# A minibinder against a Campylobacterales polysaccharide pyruvyl transferase family protein

The target was a polysaccharide pyruvyl transferase family protein from Campylobacterales.

Target sequence: MMKNVKVFYWLGEPNFGDLLNINICHSLFGVNPVETSPEECEAVFIGSVLDDFLYGKIFKTRDYYDLYKKQPIKIWGSGFIADKNQFIRRKFFLPEIYFRRIEVYAVRGNLSLHRLKKIANIEPNNNILADPGLLSSLLIKENIAKKYKYGVIPHHSELDMKIWERFKIRDDTLLIRVDNTNPLETIRKIAECENIFSSALHGLIVADAFGIPNCRLIASNRLLGGNYKFLDYYSAYNINRYTCIEVSENYPMCLRELKSEYNISYEMVQQKQRELIESFPY

Starting binder sequence: GAEEFMEGMTAEKKEGFRYPLARLANAKENGVDEDEIEMMKEAVQLFYEQVMGDDPEVLRRLQELLDQ

Predicted complex (target, then binder):
């Protein structure tokens, strides 16, 4: 029987990236991540979830010393949505993160680590910068043959956009949906592609886990936090300028081979995978 | 300094009080937005209030310390 751990992650609308928490914990660590609120969780893993600890309740009746005494929140690979608090500024709400202790095992990237150090006053245990979605390639035990030259992965908030329809009719292209409930199916589909174009962050991360050349698509302003999570992710590789392509009705995307532009090596990915495995807090 | 405000606290409560103080000091050193600095000062005030009470003159003096 797997150990239950109270983890904050989002299960509202189906989201490939958030659902990876379950598969990775189950398959690689023997842990069952019980979805729990930010207030009651003991850990956060995959996701842009650190901002949710910036929420506060009206504090006039809270015992702030009890918050300090709570079991520390263990952070393993999570990040922020943005560089500033974009939810509730200030009124009668104070963020629990100011009172609650934090243990850092890994952070998605340098931007999130930097912000966390400013507000938490805590050194990471081992300075690991990696998103645990990189472990996705380890969930697949068989070799997967390539079937498509291109994979196109819309962010779940963009699935209704008509700009994606053009890719459904190409024989060499697979349109990969991220709103299904089986992340392993999505991972296998990504692995079947020689090149990945994605507006979803975890589409790019899983592609990197398999060493598949990939490129970010910008199809809308619908993504909460805009560019921040992408800049954060790539900063873990010391990449400050990453390839991206705008897609619109007026600018149809030209799919192309991406290998000559791809600068994340197999060795870099393997090192981050080892660091993530060795730092897992349970 | 902050030591005068900790007189009368148990050792455990002193550690708890030092925690938000250290976070505030670190935030100031790192140039965090003024809005966040003000929230951290409020956190220290509320923590102190919970542990030591709400004497207005003491809280005013604490605020003066936090504003340094």

All structures and outcomes here were computed rather than measured, so real binding may differ.

## The loop and the edges of the interface

The first mutant, Val32→Glu in the binder's loop between helices 2 and 3, gave a predicted loss. Valine had rested against target Lys118, and with glutamate the binder could not be placed reliably. A salt bridge might have seemed likely, but perhaps this lysine offered mainly its hydrocarbon stem, which suits a nonpolar neighbor. The starting sequence remained the working design.

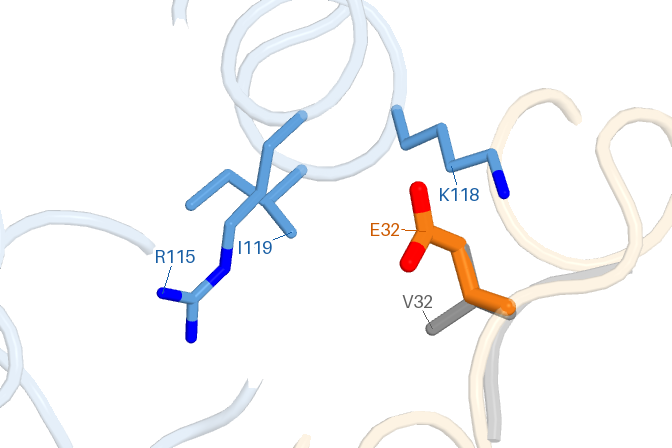
Val32→Glu overlaid on the earlier pose, with the old side chain in gray, the new one in orange, and target Arg115, Lys118 and Ile119 in blue. Each close-up shows one of several predicted models, with close polar atoms joined by dashes; the text goes by what most predictions agree on, which may be fewer bonds.

Predicted affinity was also lower for Glu15→Leu + Asp35→Asn. Binder Glu15, on helix 2, had only grazed target Tyr68, as had Asp35, on helix 3, target Arg89. Such faint contacts did not explain why the mutant lacked a dependable pose, and the pairing left open which mutation was responsible.

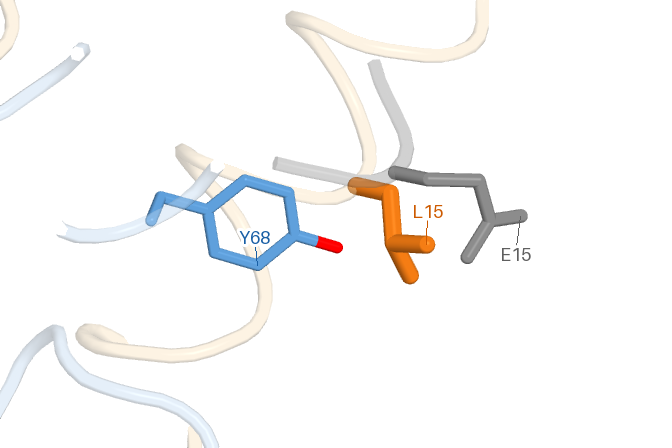
Glu15→Leu beside target Tyr68.

## Binder Arg23 and the target backbone

Arg23→Glu + Phe47→Tyr was predicted to weaken binding severely. From helix 2, Arg23 had hydrogen bonded to the backbone of target Ile97, Tyr98 and Ile119 while lying against Tyr98, Ile119 and Ala120. Phe47, on helix 3, had nestled among target Tyr64, Tyr65 and Phe99. No convincing complex emerged, and either the reversed charge or the added hydroxyl could have contributed.

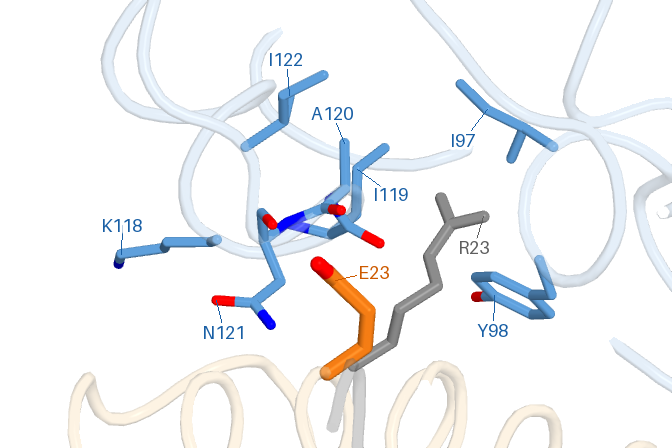
Arg23→Glu superimposed on the earlier pose, near target Ile97, Tyr98, Ile119 and Ala120.

Arg23→Asp brought a large predicted loss and left the binder without a well-defined position. Arginine donates hydrogen bonds to backbone carbonyls, whereas aspartate is much shorter and presents negatively charged acceptors, a probable mismatch for this stretch of the target.

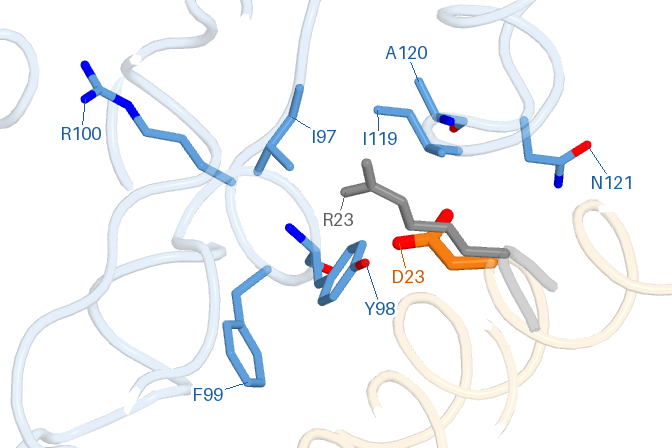
Arg23→Asp on the earlier pose, with target Ile97 through Arg100 and Ile119 through Asn121.

With Arg23→Glu alone, predicted binding was again greatly reduced and the pose uncertain. An extra methylene did not rescue the acid, suggesting that the position needed arginine's donors, charge or full reach. This mutation was also sufficient to explain the earlier double mutant, leaving the effect of Phe47→Tyr unknown.

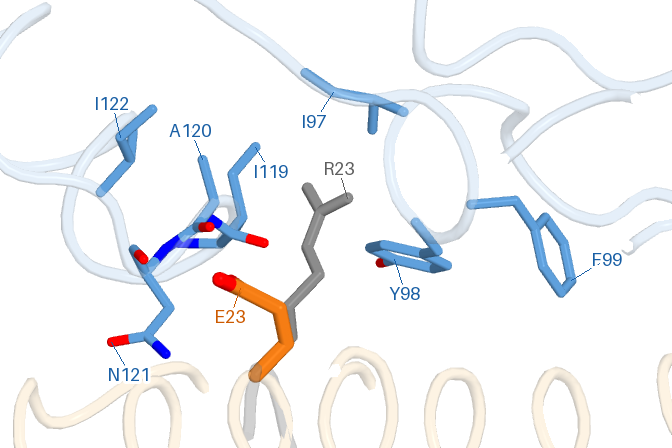
Arg23→Glu set on the earlier pose, among target Ile97, Tyr98, Phe99 and Ile119.

## Along helices 2 and 3

Glu38→Trp, on helix 3, left predicted binding essentially unchanged. The glutamate had no consistent partner, and the indole leaned on target Arg89. Meanwhile binder Glu12 lost its hydrogen bond to target Tyr65, and binder Glu42 its contact with target Leu94. These changes may have offset each other, and the mutation was not kept.

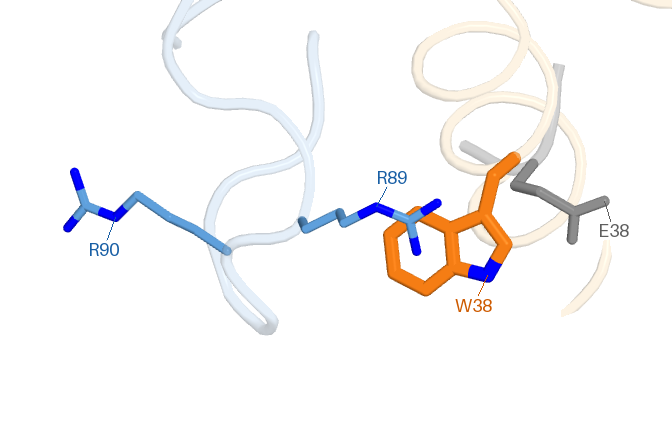
Glu38→Trp with target Arg89 and Arg90.

Tyr19→Ala, on helix 2, was computed to be about neutral. The tyrosine had touched target Tyr68, Phe99 and Arg101 and hydrogen bonded to the backbone of Arg100, while alanine reached only Tyr68. Among other adjustments, binder Glu15 settled against target Tyr68, binder Leu46 met target Ile58, and binder Arg23 exchanged a backbone partner, Ile119 for Ala120. The ring was apparently dispensable despite its many neighbors, although the working design retained it.

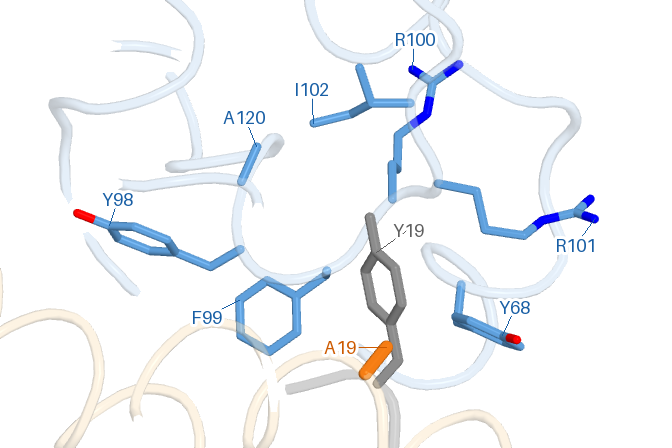
Tyr19→Ala with target Tyr68, Phe99, Arg100 and Arg101.

Predicted affinity was far lower with Ala22→Gln + Arg23→Glu, both on helix 2. Ala22 had merely brushed target Asn121, and the mutant could not be positioned with confidence. Replacing the backbone-binding arginine had already done this alone, so I could conclude only that glutamine did not compensate.

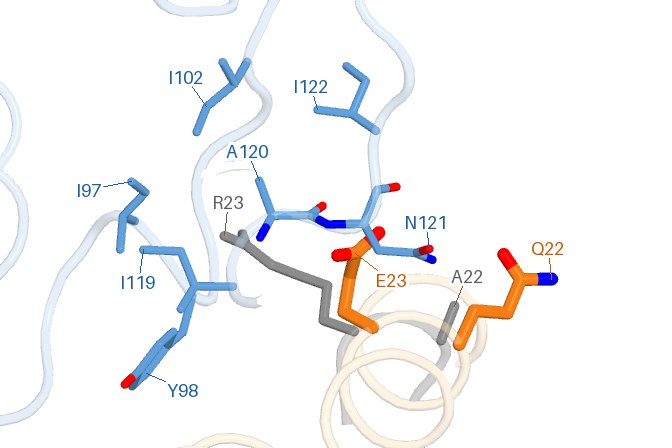
Ala22→Gln + Arg23→Glu overlaid on the earlier pose, near target Ile97, Tyr98, Ile119 and Asn121.

Gln50→Asn, on helix 3, produced neither a clear predicted gain nor a loss. Glutamine had hydrogen bonded to the backbone of target Arg62 and lain against Asp63 and Tyr64. The shorter amide bonded to the backbone of Tyr64 instead, seemingly a fair exchange, and Gln50 stayed.

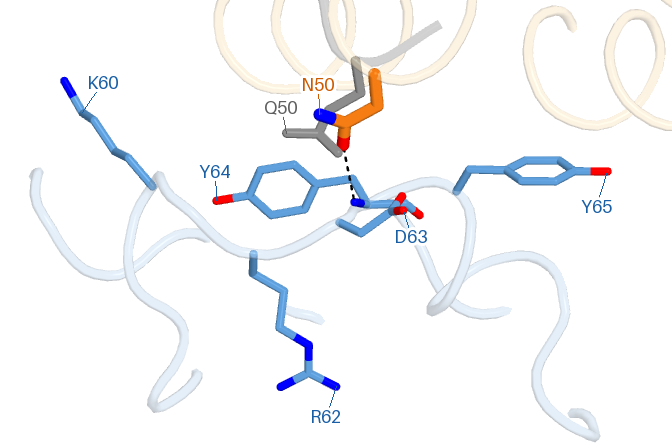
Gln50→Asn with target Arg62, Asp63, Tyr64 and Tyr65.

## The faces of helix 2

Pro20→Leu was predicted to strengthen binding greatly. Proline had scarcely reached target Tyr98, whereas leucine sat against Phe99, which binder Tyr19 and Phe47 no longer contacted in this model. On helix 3, Glu36 gained hydrogen bonds to target Tyr55 and Tyr98 and came to rest against Tyr55. Leucine probably fitted the aromatic patch better, and replacing a helical proline also restores a backbone amide hydrogen, which may have steadied helix 2. This mutant became the working design.

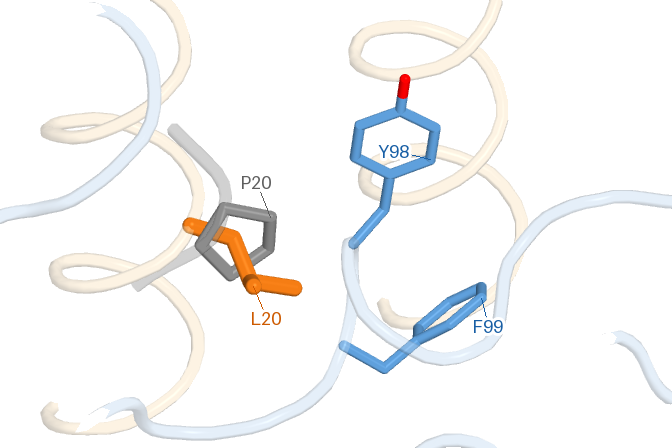
Pro20→Leu with target Tyr98 and Phe99.

On that background, Ala25→Glu made no appreciable difference to predicted affinity and was set aside. Neither residue engaged the target consistently, which probably explained the tolerance. Contacts from binder Met40 to target Ile119 and from binder Gln50 to target Tyr64 lapsed without evident cost.

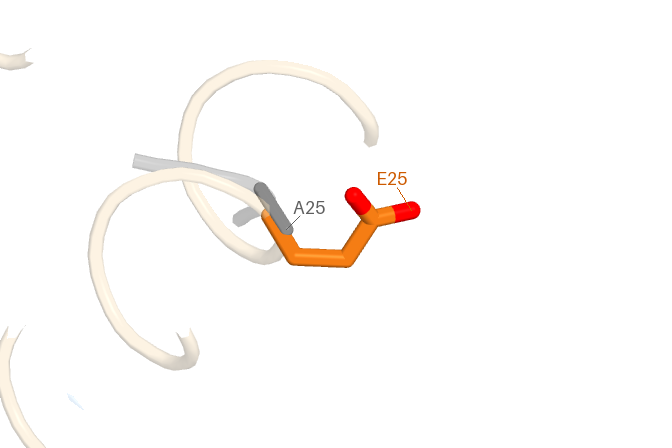
Ala25→Glu, with no target residue near enough to draw.

Glu15→Ile was computed to be strongly unfavorable. Isoleucine lay against target Tyr68, which glutamate had only skimmed, and binder Arg23 and Leu46 gained contacts with target Ala120 and Leu94, respectively. The contacts therefore did not explain the result. Since the earlier mutant carrying Leu15 had also fared poorly, this position may prefer a charged or polar residue, although that mutant had a second mutation.

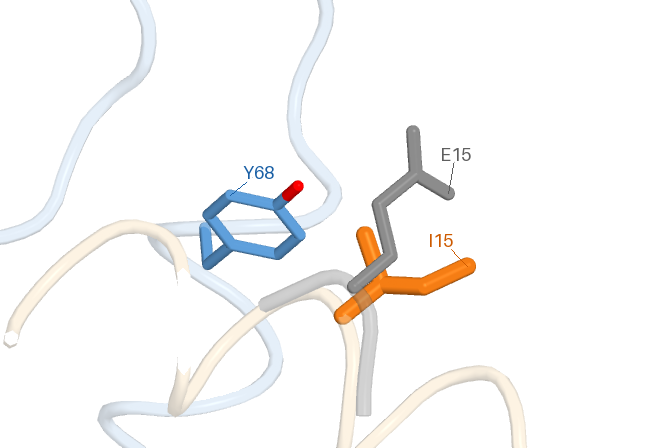
Glu15→Ile beside target Tyr68.

## The ends of the helices

For Asp35→Leu, near the start of helix 3, predicted binding was about unchanged. Aspartate touched target Phe87 in the working design, and leucine met Ile88 and Arg89 instead. One peripheral contact appeared as useful as another, and Asp35 was retained.

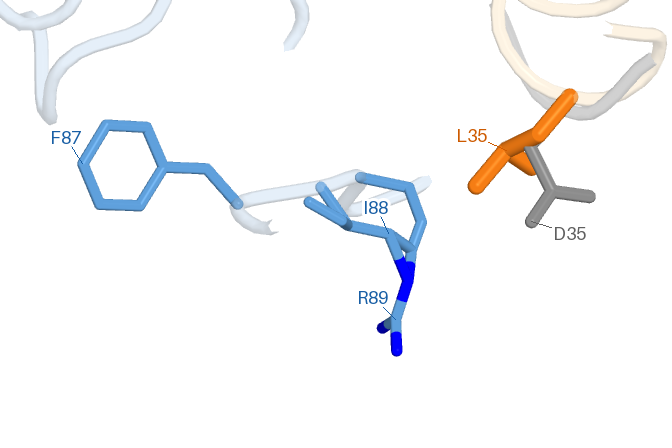
Asp35→Leu with target Phe87, Ile88 and Arg89.

Asn30→His + Val51→Ile gave a predicted gain. At the end of helix 2, histidine kept asparagine's contact with target Lys118. On helix 3, isoleucine pressed against target Tyr65, which the smaller valine had hardly reached. Binder Glu36 no longer lay against target Tyr55, though their hydrogen bond persisted, and binder Met40 parted from target Ile119. Better coverage of Tyr65 was a plausible cause, but neither mutation was tested alone. Both were carried forward.

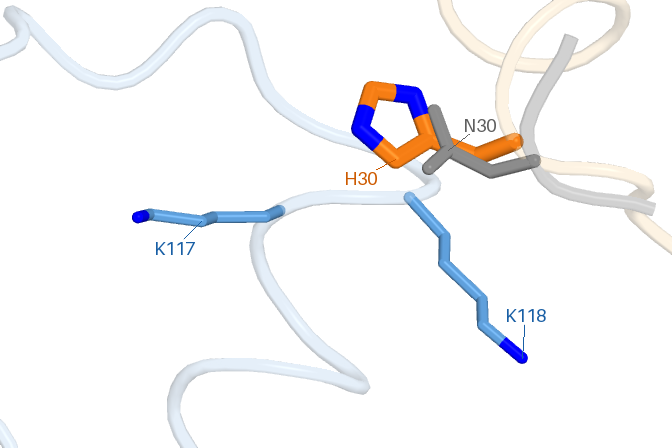
Asn30→His with target Lys117 and Lys118.

## The interface as a whole

The best design carried Pro20→Leu + Asn30→His + Val51→Ile. Its interface was modelled with confidence, and its predicted binding was much improved over the start.

Final binder sequence: GAEEFMEGMTAEKKEGFRYLLARLANAKEHGVDEDEIEMMKEAVQLFYEQIMGDDPEVLRRLQELLDQ

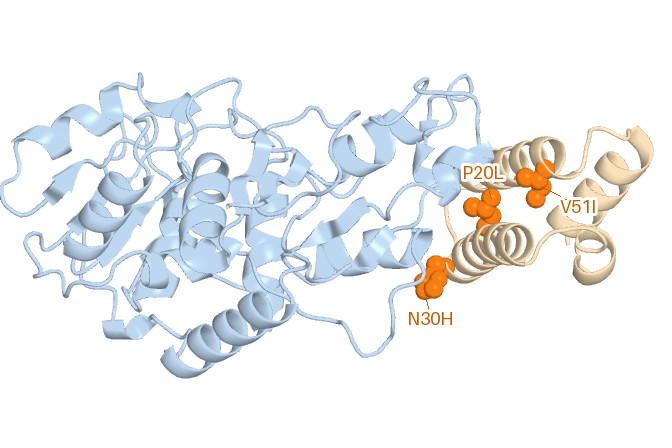
The final complex, with the target in pale blue, the binder in pale orange, and the mutated side chains as orange spheres.

The predictions favored a binder that combined hydrogen bonds to the target's backbone with nonpolar cover for its aromatic rings. The clearest requirement was binder Arg23, which in the final model bonded to the backbone of target Ile97, Arg100 and Ile119, while binder Asn26 did likewise at Lys117 and Lys118. Leucine was much preferred to proline at binder position 20, joining Ala43, Leu46 and Phe47 around target Phe99. Binder Met39 and Met40 covered target Tyr98, binder Glu36 hydrogen bonded to target Tyr55 and Tyr98, and binder Ile51 met target Tyr65, although these roles were not tested individually.

The predictions argued against acids at binder position 23, glutamate in place of Val32, and isoleucine, possibly also leucine, in place of Glu15. Binder positions 19, 25, 35, 38 and 50 tolerated the substitutions tried, and adding hydrophobic bulk at 35 or 38 brought no predicted gain.